Designing a minibinder against a winged helix-turn-helix protein

The binder covers a mostly helical surface on a winged helix-turn-helix domain-containing protein from Alphaproteobacteria. The patch is rich in arginine, with acidic, small polar and nonpolar residues in between. The structures here are computer predictions, and each outcome is calculated from the modelled interface, not measured.

Target sequence: MPTERLSMRRVREILRLIRDADMPARAVARQLGVAASTVRETVRRFEASGMEWPLPAALNDTALEIP

Starting binder, 92 residues: SSEEEERRLVEQLSPEEREKYREIKRLIDELEEDPDPELLRRLREAVERFQREFKSPAARPRMEQFLGDLDYLARRVREKEREEERRRRGGQ

Folding the sequences together gives this model.
């Protein structure tokens, strides 16, 4: 069960690697040392939140804590 | 860890159930490398079949994860289709 709470910095890095670097989730997982299912879940939660990528420069860590 | 939870789940599956579980994992890996509508259809069918046939409470968290993975990969296929459509229309 991938219930690990990720820091906003880690979430931002996942999203960057997926959206900007076009890496598959498995490769992102290997690079960051997390489960691939965690990477996919993180992306799904971001997309469900309605936020767009790239993030506005004014957003901070709190805005990325998706319930 | 989720790796330990997966190991415990797999140990509870019959040989046939394990093979179907592994097929799902292989399709997910293939789709991440090459988002393809036909592979997505096969994955959806495999996940739905596994869900119908294996109702052990131990499998439920993994089934929820597979359903999430299916949604993720469906979005990646749609993205690829949109990129291909833009390319056919003159590369925007």
């Amino acid at each position: 069960m991938p219930t690990e709470r990720l820091s906003m910095r880690r979430v931002r890095e996942i999203l960057r690697l997926i959206r900007d670097a076009d890496m598959p989730a498995r490769a992102v997982a290997r690079q960051l040392g997390v489960a691939a299912s965690t990477v996919r879940e993180t992306v799904r939660r971001f997309e469900a939140s309605g936020m767009e990528w790239p993030l506005p420069a004014a957003l901070n860590d709190t805005a990325l804590e998706i319930p | 860890s989720s790796e330990e939870e997966e190991r415990r789940l797999v140990e509870q599956l019959s040989p046939e159930e394990r093979e179907k579980y592994r097929e799902i994992k292989r399709l997910i890996d293939e789709l991440e490398e090459d988002p393809d509508p036909e592979l997505l259809r096969r994955l959806r069918e495999a996940v739905e079949r596994f869900q119908r046939e294996f109702k052990s409470p131990a499998a439920r968290p993994r089934m929820e994860q597979f359903l999430g993975d299916l949604d993720y990969l469906a979005r990646r296929v749609r993205e690829k289709e949109r990129e291909e459509e833009r390319r056919r229309r003159g590369g925007q």

The binder meets the target mainly through its second and fourth helices. Each round changes binder residues in the working design, the best so far, and is judged against it.

Round 1. What does E5M, in the first helix, do?

Prediction: The calculation disfavors it. Binder Glu5 only grazes target Met1, and the methionine variant cannot be placed reliably on the target. So faint a contact does not explain the loss.

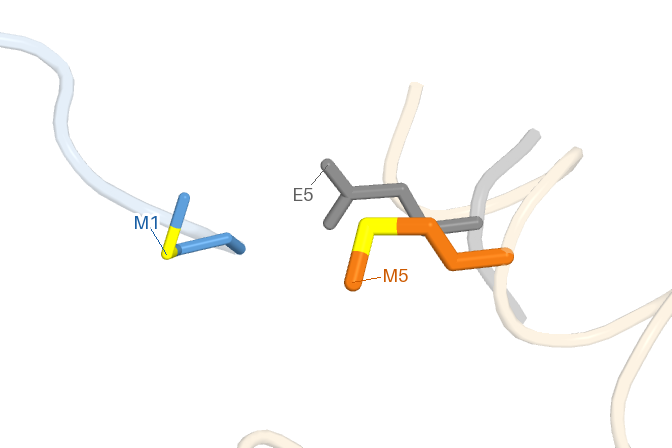
E5M overlaid on the earlier pose near target Met1, with the old side chain gray, the new one orange and the target blue. In every panel, a dashed line is a polar contact in that particular model; the text goes by what most predictions agree on, which may be fewer bonds.

Round 2. What if E5M comes with Q65L and G68Y in the fourth helix?

Prediction: Predicted affinity falls sharply. Binder Gln65 hydrogen-bonds to target Ser37, and the backbone of binder Gly68 to target Arg44. The variant has no dependable pose. Leucine cannot form a side-chain hydrogen bond and tyrosine may crowd the arginine, but the effects cannot be separated.

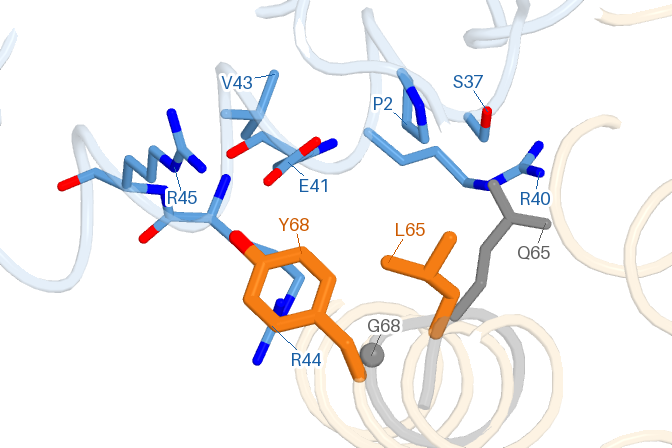
Q65L and G68Y overlaid on the earlier pose, near target Ser37, Arg40 and Arg44.

Round 3. How does G68R fare alone?

Prediction: It is predicted to bind more weakly. Binder Gly68 lies close enough to hydrogen-bond to target Arg44, whereas the variant's placement is uncertain. A large side chain may fit poorly here, and a positive one could also repel that arginine.

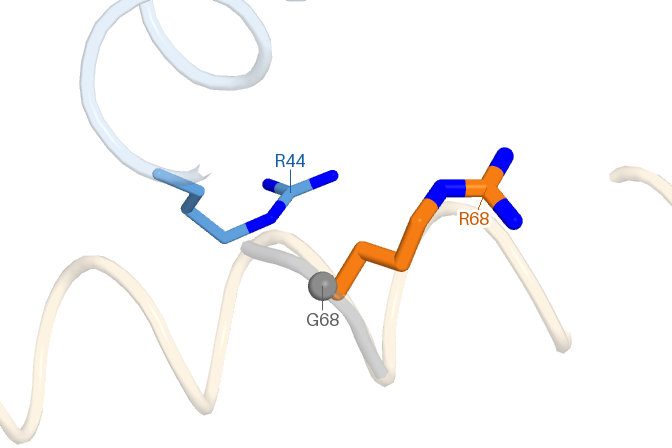
G68R beside target Arg44.

Round 4. What follows from pairing E32Y, in the second helix, with G68Y?

Prediction: Predicted binding is greatly reduced. Binder Glu32 hydrogen-bonds to the backbone of target Ala25 and Arg26, rests against Ala25 and forms a salt bridge with target Arg40. No reliable complex emerges with the tyrosines. Lost charge, added bulk at either site, or both could be responsible.

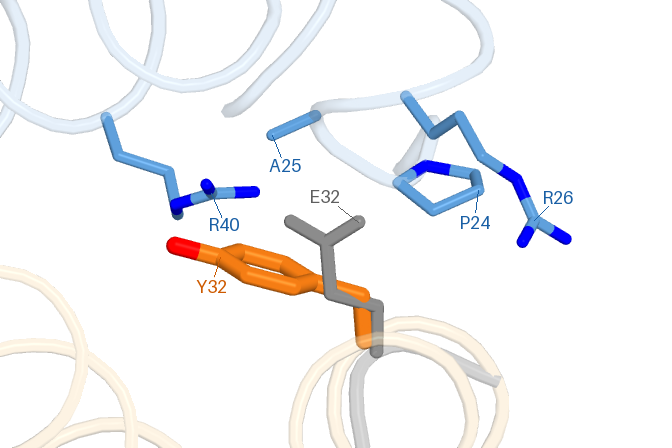
E32Y overlaid on the earlier pose, with target Pro24, Ala25, Arg26 and Arg40.

Round 5. What about D29E in the second helix, with M63A and Y72R in the fourth?

Prediction: The set is strongly disfavored by the calculation. Binder Asp29 pairs with target Arg26, binder Met63 has no lasting contact, and binder Tyr72 lies against target Arg40, Val43 and Arg44. The variant's pose is unresolved. Replacing a ring with a positive charge among arginines is a plausible cause, though not isolated.

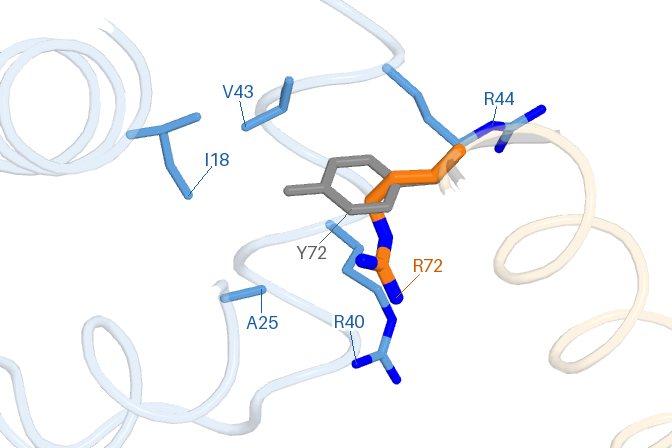
Y72R overlaid on the earlier pose, near target Arg40, Val43 and Arg44.

Round 6. What is the effect of E32Q?

Prediction: The variant is predicted to bind far more weakly. Glutamine keeps the size of binder Glu32 but lacks the charge that pairs with target Arg40 and strengthens hydrogen bonds to backbone NH groups. No trustworthy pose remains, suggesting that this site needs a carboxylate.

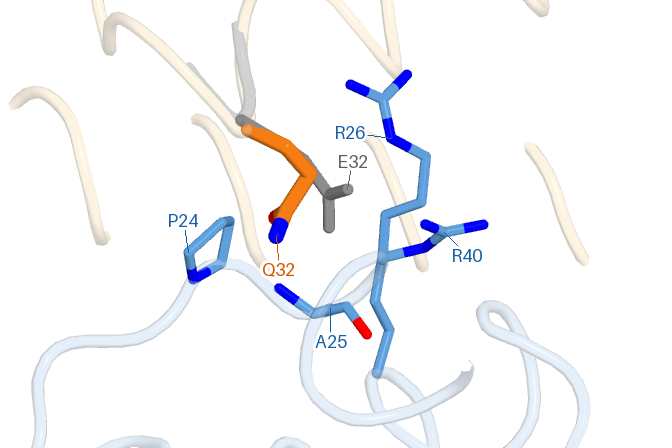
E32Q overlaid on the earlier pose, with target Pro24, Ala25, Arg26 and Arg40.

Round 7. How do Q65H, D69N and R76M, all in the fourth helix, fare together?

Prediction: Predicted affinity drops steeply. Binder Gln65 hydrogen-bonds to target Ser37, while binder Asp69 and Arg76 form salt bridges with target Arg40 and Glu47, respectively. Neutral replacements cannot keep those bridges, which may be why the variant lacks a clear pose.

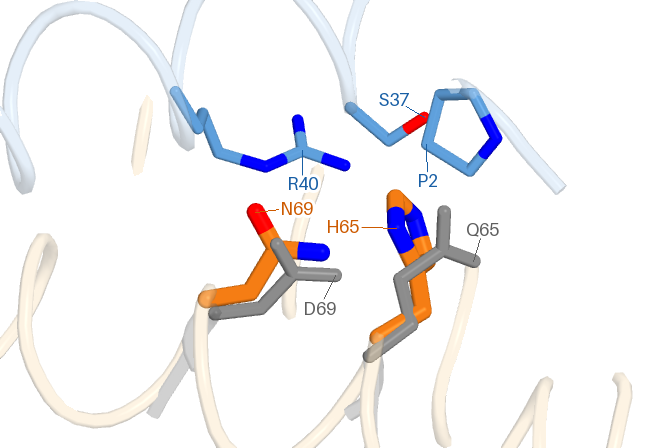
Q65H and D69N overlaid on the earlier pose, with target Pro2, Ser37 and Arg40.

Round 8. What happens with E5R and D69Y?

Prediction: The calculation heavily disfavors the pair. Binder Glu5 hardly reaches target Met1, but binder Asp69 lies against target Arg40 and balances its charge. The new contacts are uncertain. Losing that acid is a likely cost, although the change at position 5 may contribute.

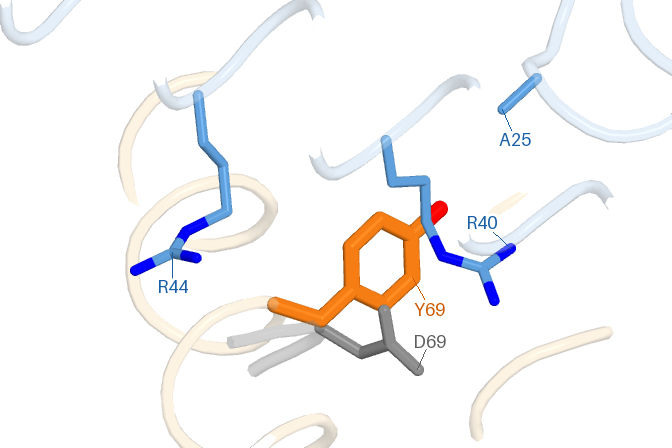
D69Y overlaid on the earlier pose, with target Ala25, Arg40 and Arg44.

Round 9. What does L73F, in the fourth helix, do?

Prediction: Predicted binding is improved, and L73F enters the working design. Binder Leu73 has no consistent contact, whereas Phe73 reaches target Arg40, probably because a flat ring packs well against arginine. Binder Arg75 also settles against target Glu47. The gain comes even though target Arg44 loses its salt bridge with binder Asp71 and its packing with binder Tyr72.

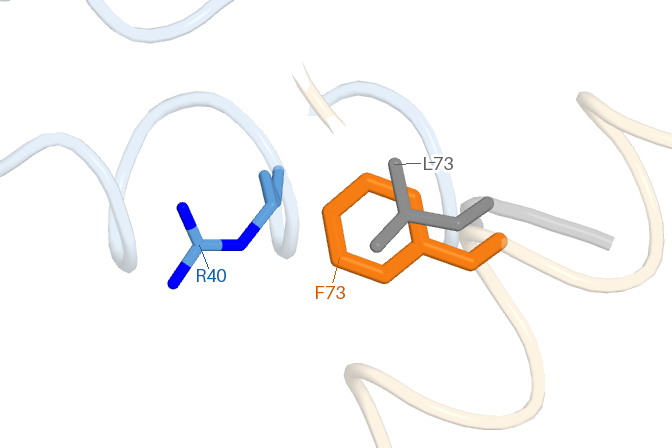
L73F beside target Arg40.

Round 10. What comes of combining E32L, D69Y and the fourth-helix change E79W?

Prediction: Much weaker binding is predicted. In the working design, binder Glu32 and Asp69 pair with target Arg40, and binder Glu79 with target Arg19. The variant cannot be positioned with confidence, plausibly because uncharged side chains leave these arginines without their partners.

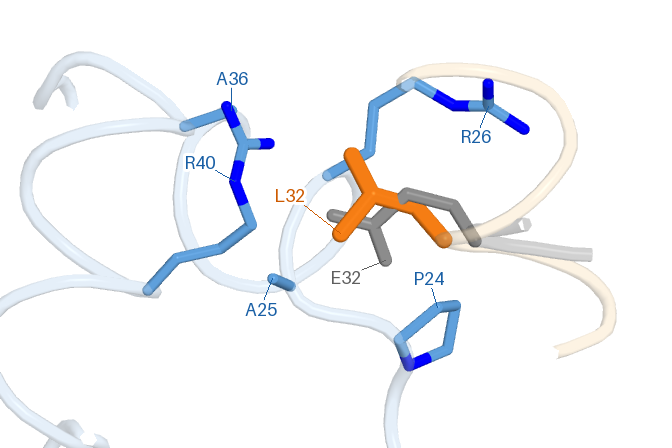
E32L overlaid on the earlier pose, near target Ala25, Arg26 and Arg40.

Round 11. How does E3K, near the binder's N-terminus, fare?

Prediction: Predicted affinity falls a long way. Binder Glu3 has no stable target contact at this stage, and the lysine variant has no reliable pose. Contacts do not explain this, though reversing a charge might weaken attraction to the arginine-rich patch.

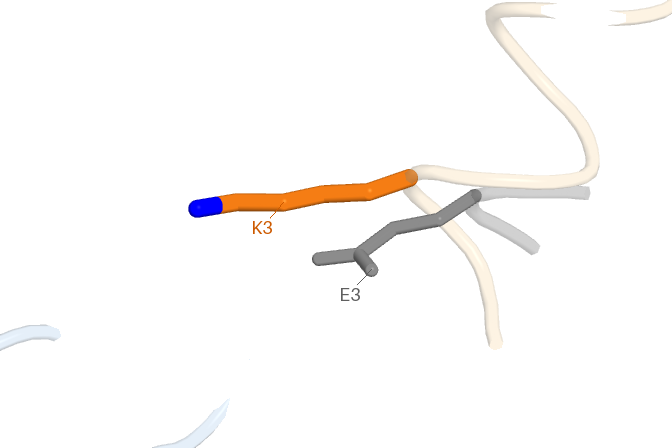
E3K overlaid on the earlier pose, with no target residue near enough to draw.

Round 12. What if E32D and E33D shorten neighboring acids in the second helix?

Prediction: The pair is favored by the calculation, and both changes are kept. Binder Glu32, which in the working design only pairs with target Arg40, gives way to an aspartate that nestles against target Pro24 and Ala25 and hydrogen-bonds to the backbone of Ala25 and Arg26. Binder Asp33 retains the salt bridge of Glu33 with target Arg26. Target Arg44 regains its contacts with binder Gly68, Asp71 and Tyr72. Shorter acids may let the helices seat better, but neither change can be credited alone.

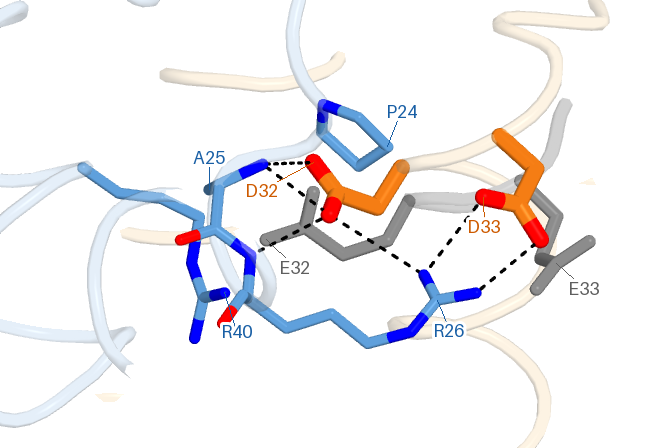
E32D and E33D with target Pro24, Ala25, Arg26 and Arg40.

Round 13. What results from D29N together with R62L and D71E in the fourth helix?

Prediction: The variant is predicted to bind more tightly and becomes the working design. Binder Asn29 rests on target Arg26 as Asp29 does, with a side-chain hydrogen bond replacing a backbone one. Binder position 62 has no regular contact before or after. Binder Glu71 still touches target Arg44 but loses the salt bridge, and that arginine also loses its contacts with binder Gly68 and Tyr72. Binder Lys25 now lies near the like-charged target Arg40. These contacts do not readily explain the gain.

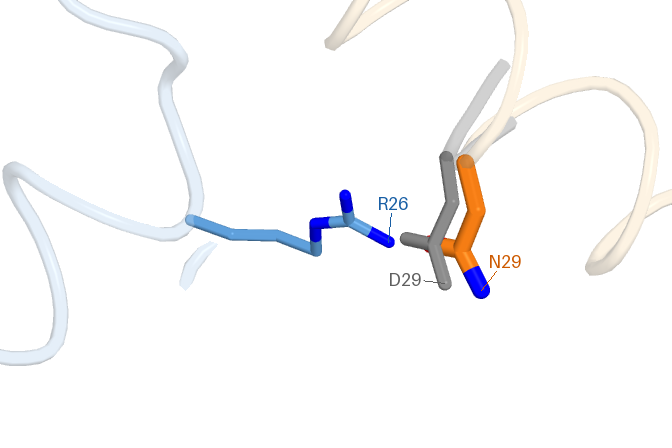
D29N beside target Arg26.

Round 14. How do S2L, in the first helix, and Y72V fare?

Prediction: Predicted binding is severely reduced. Binder Ser2 only brushes target Ala35, Ser37 and Thr38, while binder Tyr72 lies on target Arg40 and Val43. The variant's placement is doubtful. Valine may be too short to replace the ring, although S2L could share the blame.

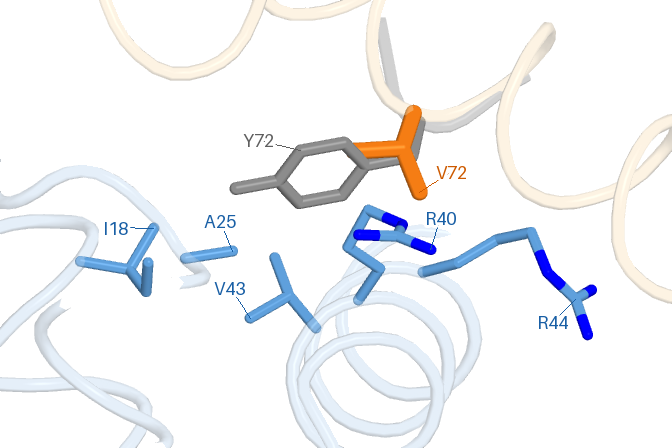
Y72V overlaid on the earlier pose, near target Arg40, Val43 and Arg44.

Round 15. What does S2Q do?

Prediction: Predicted binding is essentially unchanged, so the working design keeps Ser2. Where serine skims the surface, binder Gln2 touches target Ala35 and hydrogen-bonds to target Ser37 and Thr38, and binder Glu5 now meets target Met1. Such contacts at a chain end may only repay the cost of displacing water and ordering a flexible side chain.

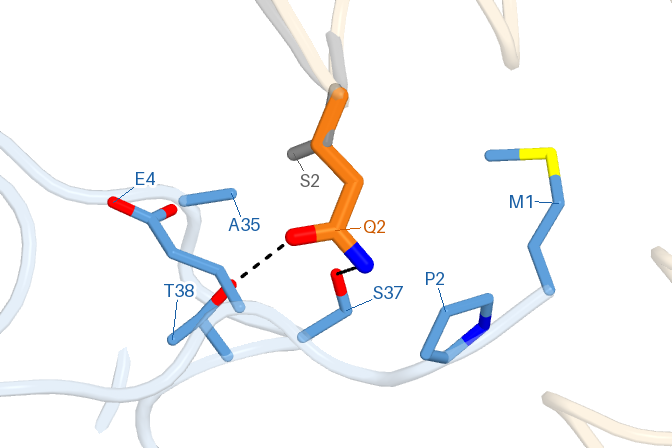
S2Q near target Met1, Ala35, Ser37 and Thr38.

Round 16. What is the effect of Y72E?

Prediction: Computed affinity falls sharply. The ring of binder Tyr72 covers target Arg40 and Val43, and with glutamate no convincing pose is found. Despite the nearby arginines, this position seems to need broad packing more than negative charge, consistent with the arginine and valine variants.

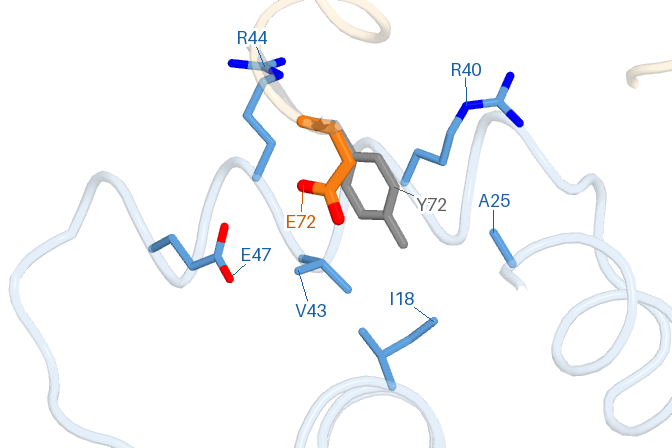
Y72E overlaid on the earlier pose, near target Arg40, Val43, Arg44 and Glu47.

The best design is the one from round 13, carrying D29N, E32D, E33D, R62L, D71E and L73F. It has a confidently modelled interface and is predicted to bind far more tightly than the start.

Final sequence: SSEEEERRLVEQLSPEEREKYREIKRLINELDDDPDPELLRRLREAVERFQREFKSPAARPLMEQFLGDLEYFARRVREKEREEERRRRGGQ

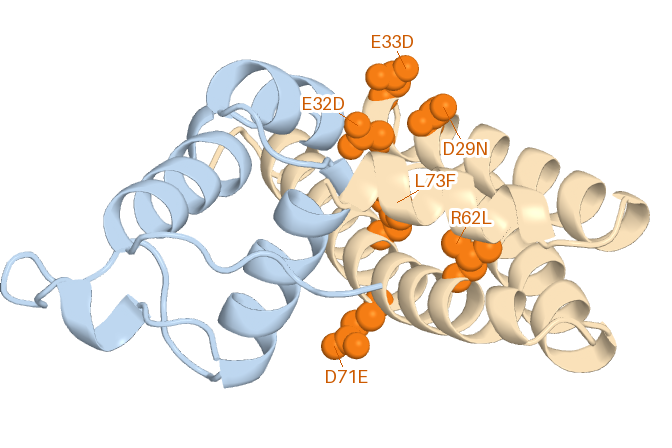
The final complex, with the target pale blue, the binder pale orange and side chains that differ from the start as orange spheres.

The predictions favor a binder that meets this target's arginines with acids and aromatic rings. On the binder's second helix, they favor short acids at 32 and 33, facing the backbone of target Ala25 and Arg26 and the charge of Arg26, with a hydrogen-bonding residue at 29. On the fourth helix, they favor Asp69, Tyr72 and Phe73 around target Arg40, with the tyrosine also covering target Val43. Binder Gln65 and Glu71 touch target Ser37 and Arg44, binder Arg75 and Arg76 engage target Glu47, and binder Glu79 pairs with target Arg19, though none of these is changed in isolation.

The calculations disfavor neutralizing binder position 32, removing the ring at 72, putting a large side chain at 68, and the changes E3K and E5M. Every combination that removes Asp69 also fares poorly. Extra contacts at the binder's N-terminal edge bring no clear predicted gain.